# Fitting a minibinder to an iron superoxide dismutase

The starting design is an 87-residue helical minibinder that lays its first two helices against the iron superoxide dismutase of Methanothermobacter marburgensis.

Target sequence: MEKKFYELPELPYPYDALEPYISEEQLRIHHEKHHQAYVDGANGVLRKLDDARENGEEVDIKAALKELSFHVGGYVLHLFFWGNMGPADECGGEPDGRLAEYIEKDFGSFQRFKKEFSQAAVSAEGSGWAVLTYCQRTDRLFIMQVEKHNVNVIPHFRILMVLDVWEHAYYIDYRNVRPDYVEAFWNIVNWKEVEKRFDDLF

Starting design: QPRYTFEEIAEYIREDYGDIYEEFKAAGDEEGVRNLIEDAEFFMDSYVRGGLAPEVSDEELEDLLDEAYERLRDIFGDDFDLFLRLR

Structure prediction before any mutation:
């Protein structure tokens, strides 16, 4: 069976589609350099492991697994990130349907959810992510605050929406003012995609 | 084939991260400076390991990483050394 590797996906929109909230320059660099680096890093580890297994060679497994976790985490989170954003004239606002009902049930209101998610994004220590997830075992939505790409990740929680708060995600447009970037995000959330991710779980 | 040369990636980091670093430093944003340096270091490390040198020896990889750290130190100065001590 042929071995598959990660590939950088095309964005679901042109590089200027998120203006004025995320500039073309910011988005292009984020996709073409940073996301690409996670693809290359993940594939580099996969090839190293494949070659060592085929040739009966030793690998520093501790280092390799840390690298794999980090790069695959970066790859996957950016994949979700592009999909849950879109042009402001088509996106933003609030969700509908099942997702809206669960947000009210689990957080009390959309306004409370938005506040908690924004606080998670702004308060993430260093580089990381704020993530909306679903736990099937308890039938609940959860906010997950991820450090880097792979720390504080709760296993089996299904990712619905991610917000990248690594400095490279916003510093060109927002400099050192992460709260302004987080506030801008709410204008470009692709709720249709987030709703679909949630509905597909049922 | 490498997607970019080592010099091309180093120049990208100098041009992009370097200008922002000076801005954060002038603003006195110590946490912002550390976060920016961390971001740059992870990017350079990922590129060296996955993009530039996927099939080199462990010794060759170590040499490339040492060179990468010297380039980051040239850009960020003493703040890079502080980042390394605190991480």
């Amino acid at each position: 069976m042929e071995k598959k590797f990660y590939e950088l996906p095309e964005l679901p929109y042109p590089y200027d589609a998120l203006e004025p909230y995320i500039s073309e320059e910011q988005l292009r660099i984020h996709h073409e350099k940073h996301h690409q680096a996670y693809v290359d890093g993940a594939n580099g580890v996969l090839r190293k492991l494949d070659d060592a297994r085929e040739n009966g060679e030793e690998v520093d497994i501790k280092a390799a697994l840390k690298e794999l976790s980090f790069h695959v985490g970066g790859y996957v989170l950016h994949l979700f990130f592009w999909g849950n954003m879109g042009p402001a004239d088509e996106c933003g606002g609030e969700p509908d349907g099942r997702l809206a009902e669960y947000i009210e049930k689990d957080f009390g209101s959309f306004q409370r959810f938005k506040k908690e998610f924004s606080q998670a994004a702004v308060s993430a220590e260093g580089s990381g992510w704020a993530v909306l997830t679903y736990c099937q075992r308890t039938d609940r939505l959860f906010i997950m605050q991820v450090e880097k790409h792979n720390v504080n990740v709760i296993p089996h929680f299904r990712i619905l929406m991610v917000l990248d708060v690594w400095e490279h995600a916003y510093y060109i447009d927002y400099r050192n003012v992460r709260p302004d970037y987080v506030e801008a995000f709410w204008n470009i959330v692709n709720w249709k995609e987030v709703e679909k991710r949630f509905d597909d779980l049922f | 084939q490498p997607r970019y040369t080592f010099e091309e990636i180093a120049e990208y980091i100098r041009e992009d991260y370097g200008d922002i670093y000076e801005e954060f430093k002038a603003a006195g944003d110590e946490e912002g400076v550390r976060n920016l340096i961390e971001d740059a270091e992870f990017f350079m490390d990922s590129y060296v390991r996955g993009g530039l040198a996927p099939e080199v020896s462990d010794e060759e990889l170590e040499d490339l990483l040492d060179e990468a750290y010297e380039r980051l130190r040239d850009i960020f100065g003493d703040d890079f050394d502080l980042f390394l001590r605190l991480r």

All structures here are predictions, and effects on binding are computed from them rather than measured.

On binder helix 2, D39 hydrogen-bonds to the target's E167–H168 backbone and to H168 itself, while F42 rests against target F70, K148 and W166. Helix 1 stretches from the target's K33 and H34 to its Y171, R175 and N176. Near the binder's N terminus, R3 forms a salt bridge with target D40.

## R3N

This candidate ranks lower than the starting design, which remains the current lead. Asparagine hydrogen-bonds to target Q36 but gives up the salt bridge to D40. A short, neutral amide appears to be a poor substitute for arginine opposite this carboxylate.

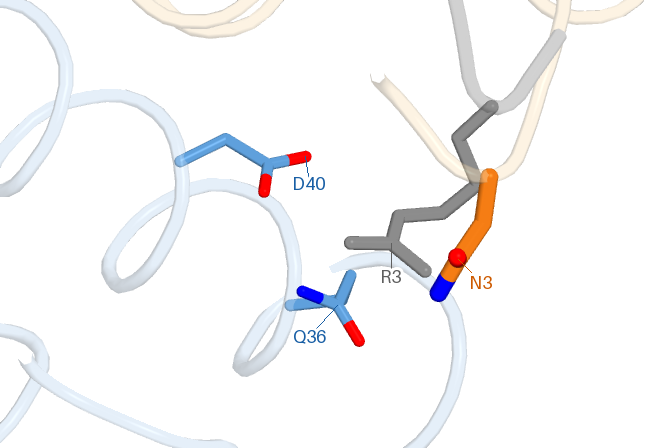
R3N beside target Q36 and D40, with the old side chain gray, the new one orange and target residues blue. Throughout, dashed lines are the polar contacts of just the one model drawn; a bond that most other predictions lack is treated as absent in the text.

## Y12T

Y12T leaves the ranking about level. Threonine still touches target K33 but loses the packing on I29 and the hydrogen bond to H34. New contacts, including a salt bridge from binder D16 to target K33, may compensate. The edit is not kept.

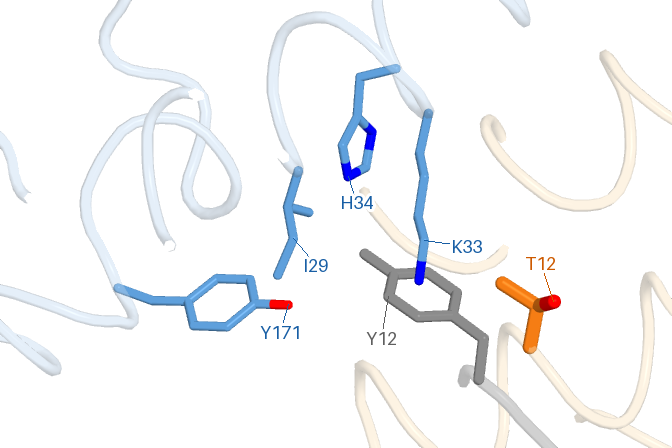
Y12T with target I29, K33, H34 and Y171.

## Y12R + F43W + E60D

The combination ranks far worse than the current lead. Binder R12 brings a positive charge close to target K33, and W43 loses contact with target A37. Binder position 60 makes no steady contact. Repulsion and an oversized ring are plausible causes, but their effects cannot be separated.

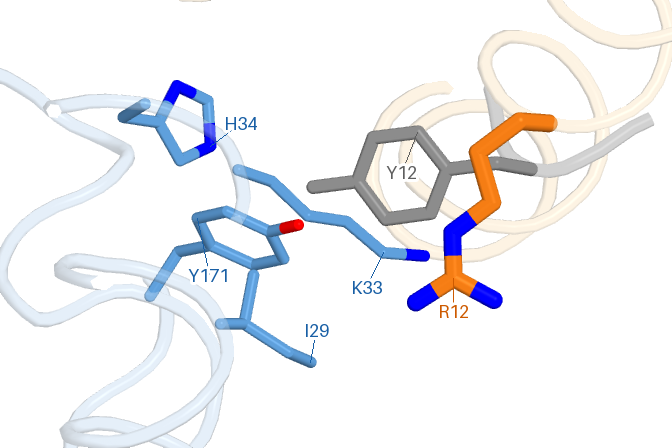
Y12R with target I29, K33, H34 and Y171.

## D39L

With D39L, the design is predicted to bind far worse, and it can no longer be placed reliably on the target. Aspartate's carboxylate suits the backbone amides of target E167 and H168 and the histidine ring. Leucine's side chain cannot hydrogen-bond, so the result suggests that these polar contacts anchor the binder.

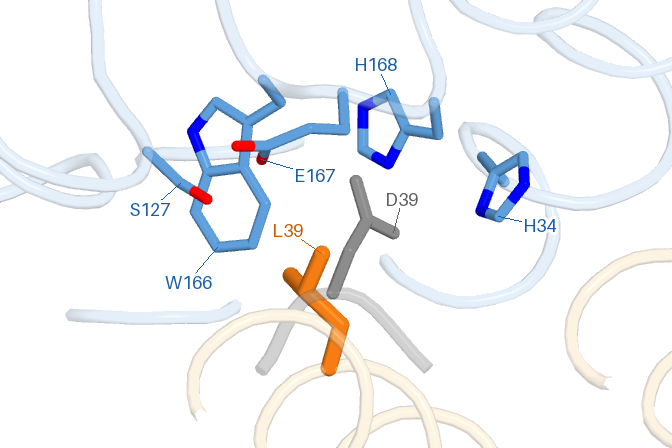
D39L among target H34, S127, W166, E167 and H168.

## N35Y

This edit ranks worse. Tyrosine reaches target E125 and trades a hydrogen bond with E167 for one with the G126 backbone. Binder Y12 and E38 also lose their bonds to target H34 and S127, respectively, so accommodating the ring may disturb the fit elsewhere.

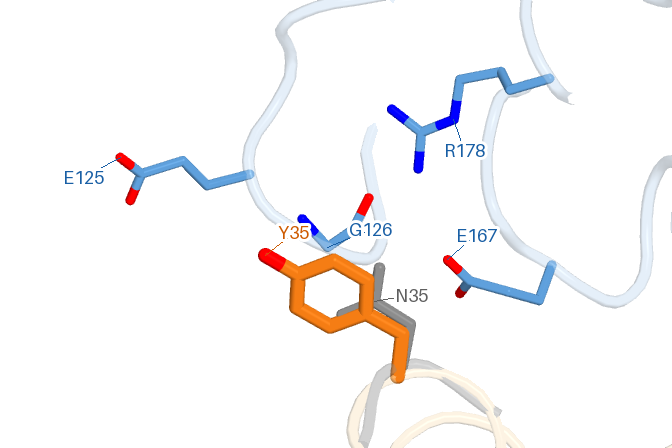
N35Y near target E125, G126, E167 and R178.

## F24Y + E41F + F43Y

Together these edits rank higher and give a new current lead. Binder Y24 keeps its packing on target R175 and N176 and adds hydrogen bonds to their backbones and to E167. Binder Y43 packs much as phenylalanine does, F41 makes no steady contact, and Y17 gains a hydrogen bond to target H34. The Y24 hydroxyl is the likeliest contributor, though it is not tested alone.

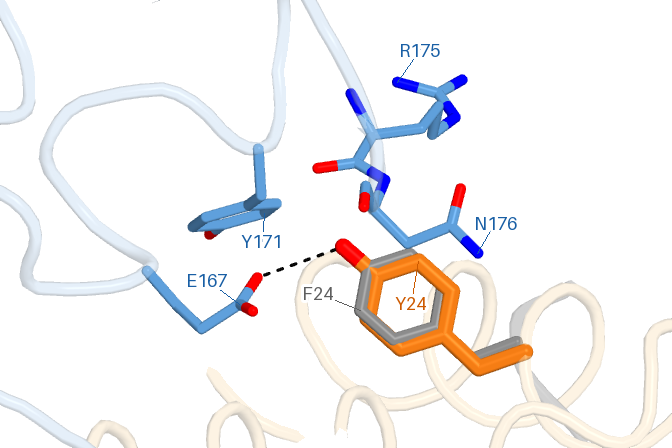
F24Y with target E167, Y171, R175 and N176.

## Y4W + Y24E + S46L

The candidate ranks lower than the current lead. Packing grows, with W4 against target K33, Q36 and A37, and L46 against target A37, Y38, F70 and H71. However, the hydrogen bonds of binder Y24 and S46 disappear, and E24 puts a negative charge beside target E167. These polar costs seem to outweigh the extra packing.

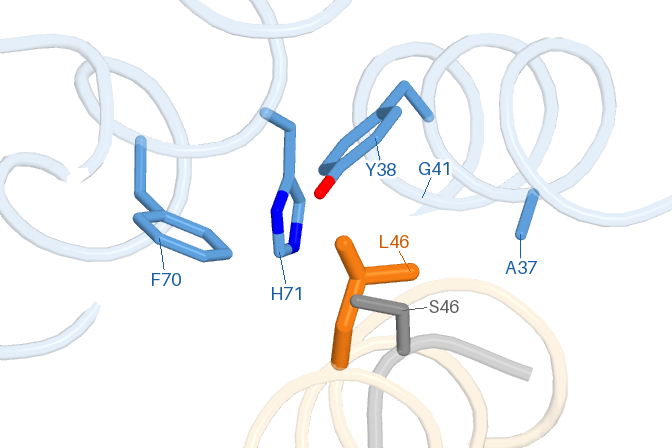
S46L with target A37, Y38, G41, F70 and H71.

## Y17F + Y24L + Y43F

Replacing these tyrosines gives a design predicted to bind worse. Binder F43 preserves its packing, but F17 cannot hydrogen-bond to target H34, and L24 retains only a contact with target N176. The loss of the bonds around binder Y24 is a likely explanation, although the other edits may contribute.

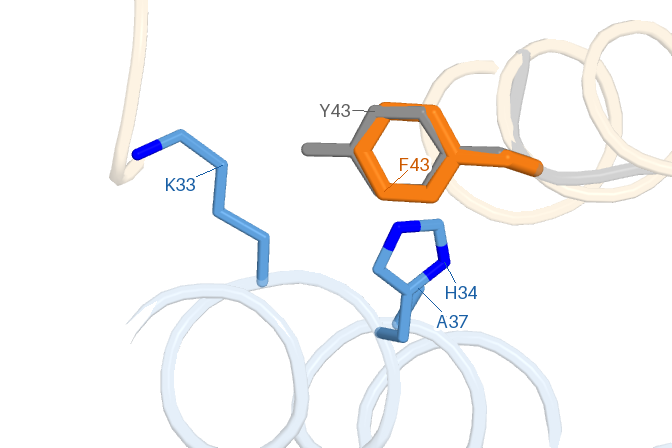
Y43F beside target K33, H34 and A37.

## Y47N

Y47N ranks better and joins the current lead. Tyrosine only grazes target D40, and asparagine only grazes target A37. Binder Y17 even loses its hydrogen bond to target H34, so the contacts do not explain the gain.

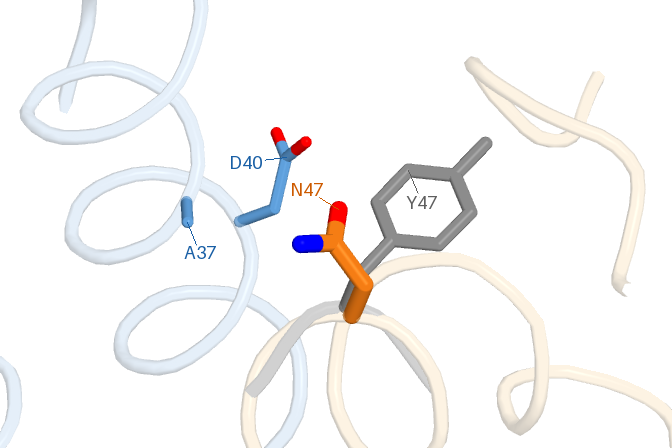
Y47N near target A37 and D40.

## R3K + I20V + G51A

This set ranks worse. Lysine keeps the positive charge and the contact with target Q36, yet forms no salt bridge to D40. Binder V20 still packs against target Y171 and R175, while A51 has no steady partner. Arginine's longer reach may be what is missing, though binder Y17 also loses contact with target Y171.

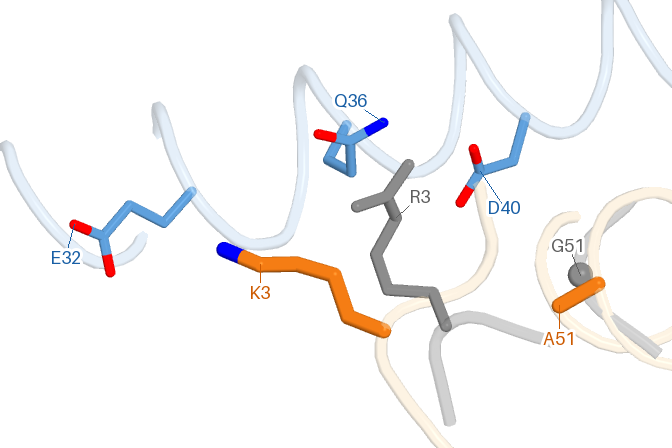
R3K and G51A with target E32, Q36 and D40.

## R3K + S46T + G51A + L52R

The candidate is predicted to bind worse than the current lead. Binder K3 merely brushes target D40, and T46 replaces a hydrogen bond to target H71 with packing. Neither A51 nor R52 engages the target steadily. The lost salt bridge is again a suspect, as is possible repulsion between binder D58 and target D60.

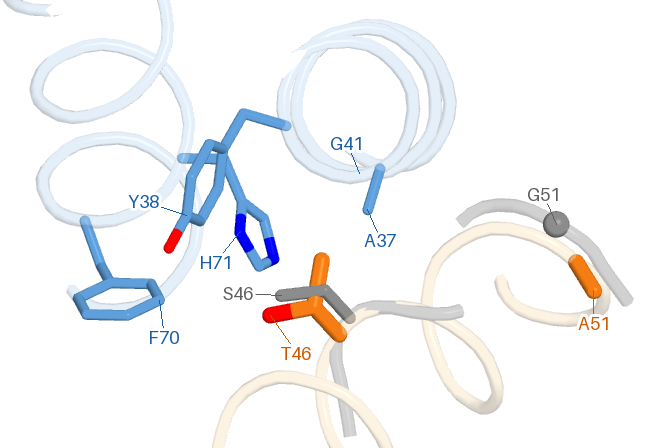
S46T and G51A with target A37, Y38, G41, F70 and H71.

## S46T

On its own, S46T ranks about the same and is not adopted. Threonine, with its extra methyl group, packs against target A37, Y38 and H71 but lacks serine's hydrogen bond to H71. The exchange looks even, which suggests that the previous candidate's drop involves its other edits.

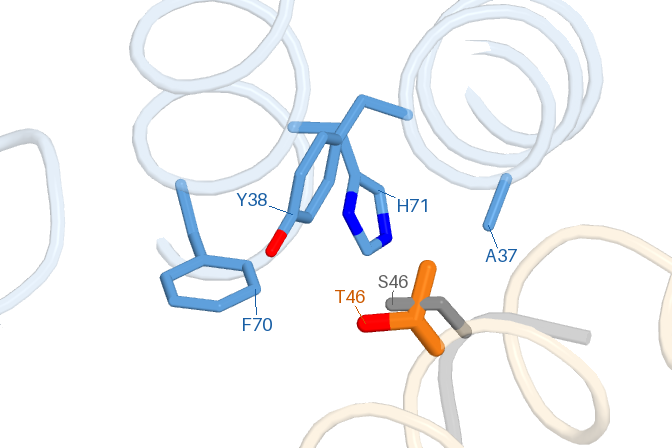
S46T beside target A37, Y38, F70 and H71.

## Y24H + Y43D + N47F

These edits rank far lower. Binder H24 keeps a hydrogen bond to target E167 but loses those to the R175–N176 backbone. Binder D43 bonds to target H34 and H168, while F47 takes over the packing against target K33 and A37. The shorter ring at 24 and the cost of stripping water from a carboxylate at 43 could both contribute.

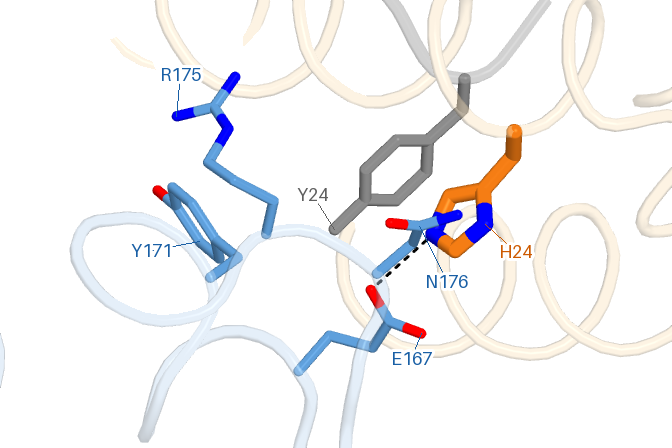
Y24H with target E167, Y171, R175 and N176.

## I20V + E22R + E55Y + R85A

This candidate ranks higher and becomes the current lead. Valine touches target Y171 and R175 just as isoleucine does, and the other edited positions make no steady target contact before or after. The contacts offer no explanation, and no single edit can take the credit.

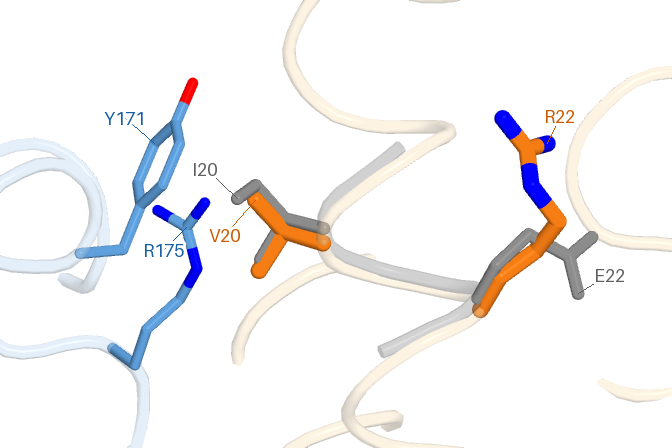
I20V and E22R with target Y171 and R175.

## V20L + Y43F + S46T

The combination ranks worse. Binder L20 keeps the same partners, F43 loses target A37, and T46 again trades its hydrogen bond for packing. Binder Y24 also loses its bond to target E167, perhaps because the larger leucine, one helical turn away, shifts it.

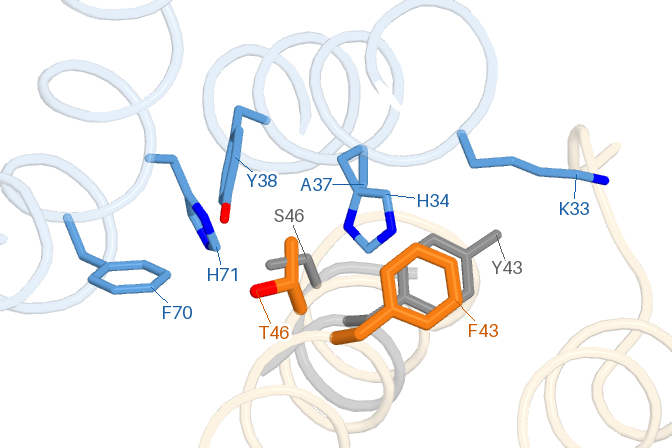
S46T and Y43F with target K33, H34, A37, Y38, F70 and H71.

## G51A

The ranking is essentially unchanged by G51A, and the current lead keeps glycine. The added methyl group meets target D40, while binder S46 loses contact with target A37. This edge of the interface seems to tolerate either small residue.

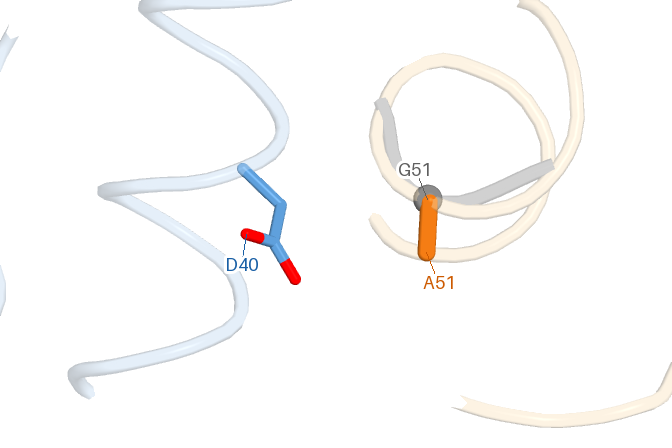
G51A beside target D40.

## D19K + S46T + G51A + R87L

This candidate ranks about level with the current lead and is not carried forward. Binder K19 approaches the like-charged target R175, and T46 packs against target A37, Y38 and H71. Binder A51 only skims target D40, and L87 has no steady contact. Any repulsion appears to be mild or offset.

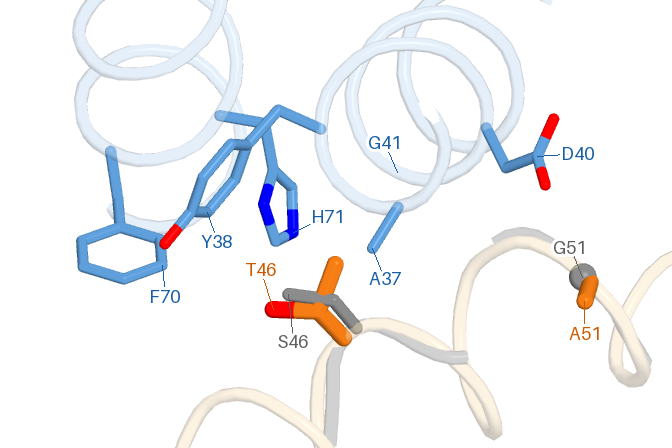
S46T and G51A with target A37, Y38, D40, G41, F70 and H71.

## The final design

The best design carries I20V + E22R + F24Y + E41F + F43Y + Y47N + E55Y + R85A. It ranks far higher than the starting design, and its interface is predicted with confidence.

Final sequence: QPRYTFEEIAEYIREDYGDVYREYKAAGDEEGVRNLIEDAFFYMDSNVRGGLAPYVSDEELEDLLDEAYERLRDIFGDDFDLFLALR

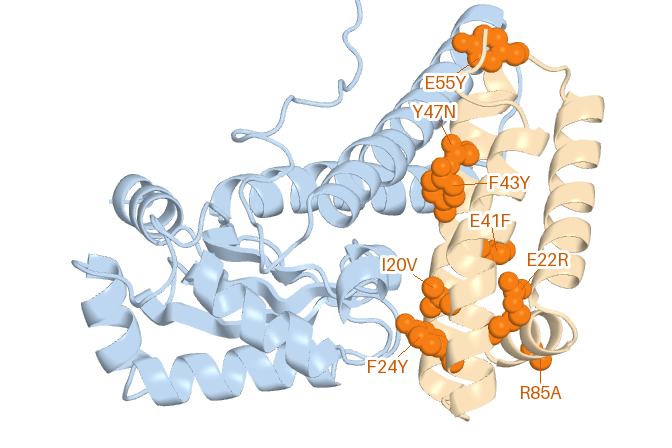
The final complex, with the target pale blue, the binder pale orange and side chains that differ from the start as orange spheres.

## What this target wants from a binder

The predictions favor well-placed polar groups surrounded by aromatic packing. The clearest case is binder D39, whose carboxylate meets target E167 and H168. Arginine is preferred at binder position 3, where neither asparagine nor lysine keeps the salt bridge to target D40. Tyrosine at 24 links target E167 to the R175–N176 backbone, although its support comes only from combined edits.

Around these anchors, the favored binder has asparagine at 35, tyrosine at 43 against target K33, H34 and A37, serine or threonine at 46, and asparagine rather than tyrosine at 47. Binder Y17, V20 and L36 cover target Y171. Binder F42 rests against target F70 and W166, and binder E23, E38 and R49 pair with target R175, K148 and E67, respectively, though no edit tests these binder residues.

The predictions disfavor leucine in place of the aspartate anchor and a bulky ring at binder position 35. With less certainty, they also argue against like charges beside target K33 or E167, and against giving up the hydrogen bonds of binder Y24 for more packing elsewhere.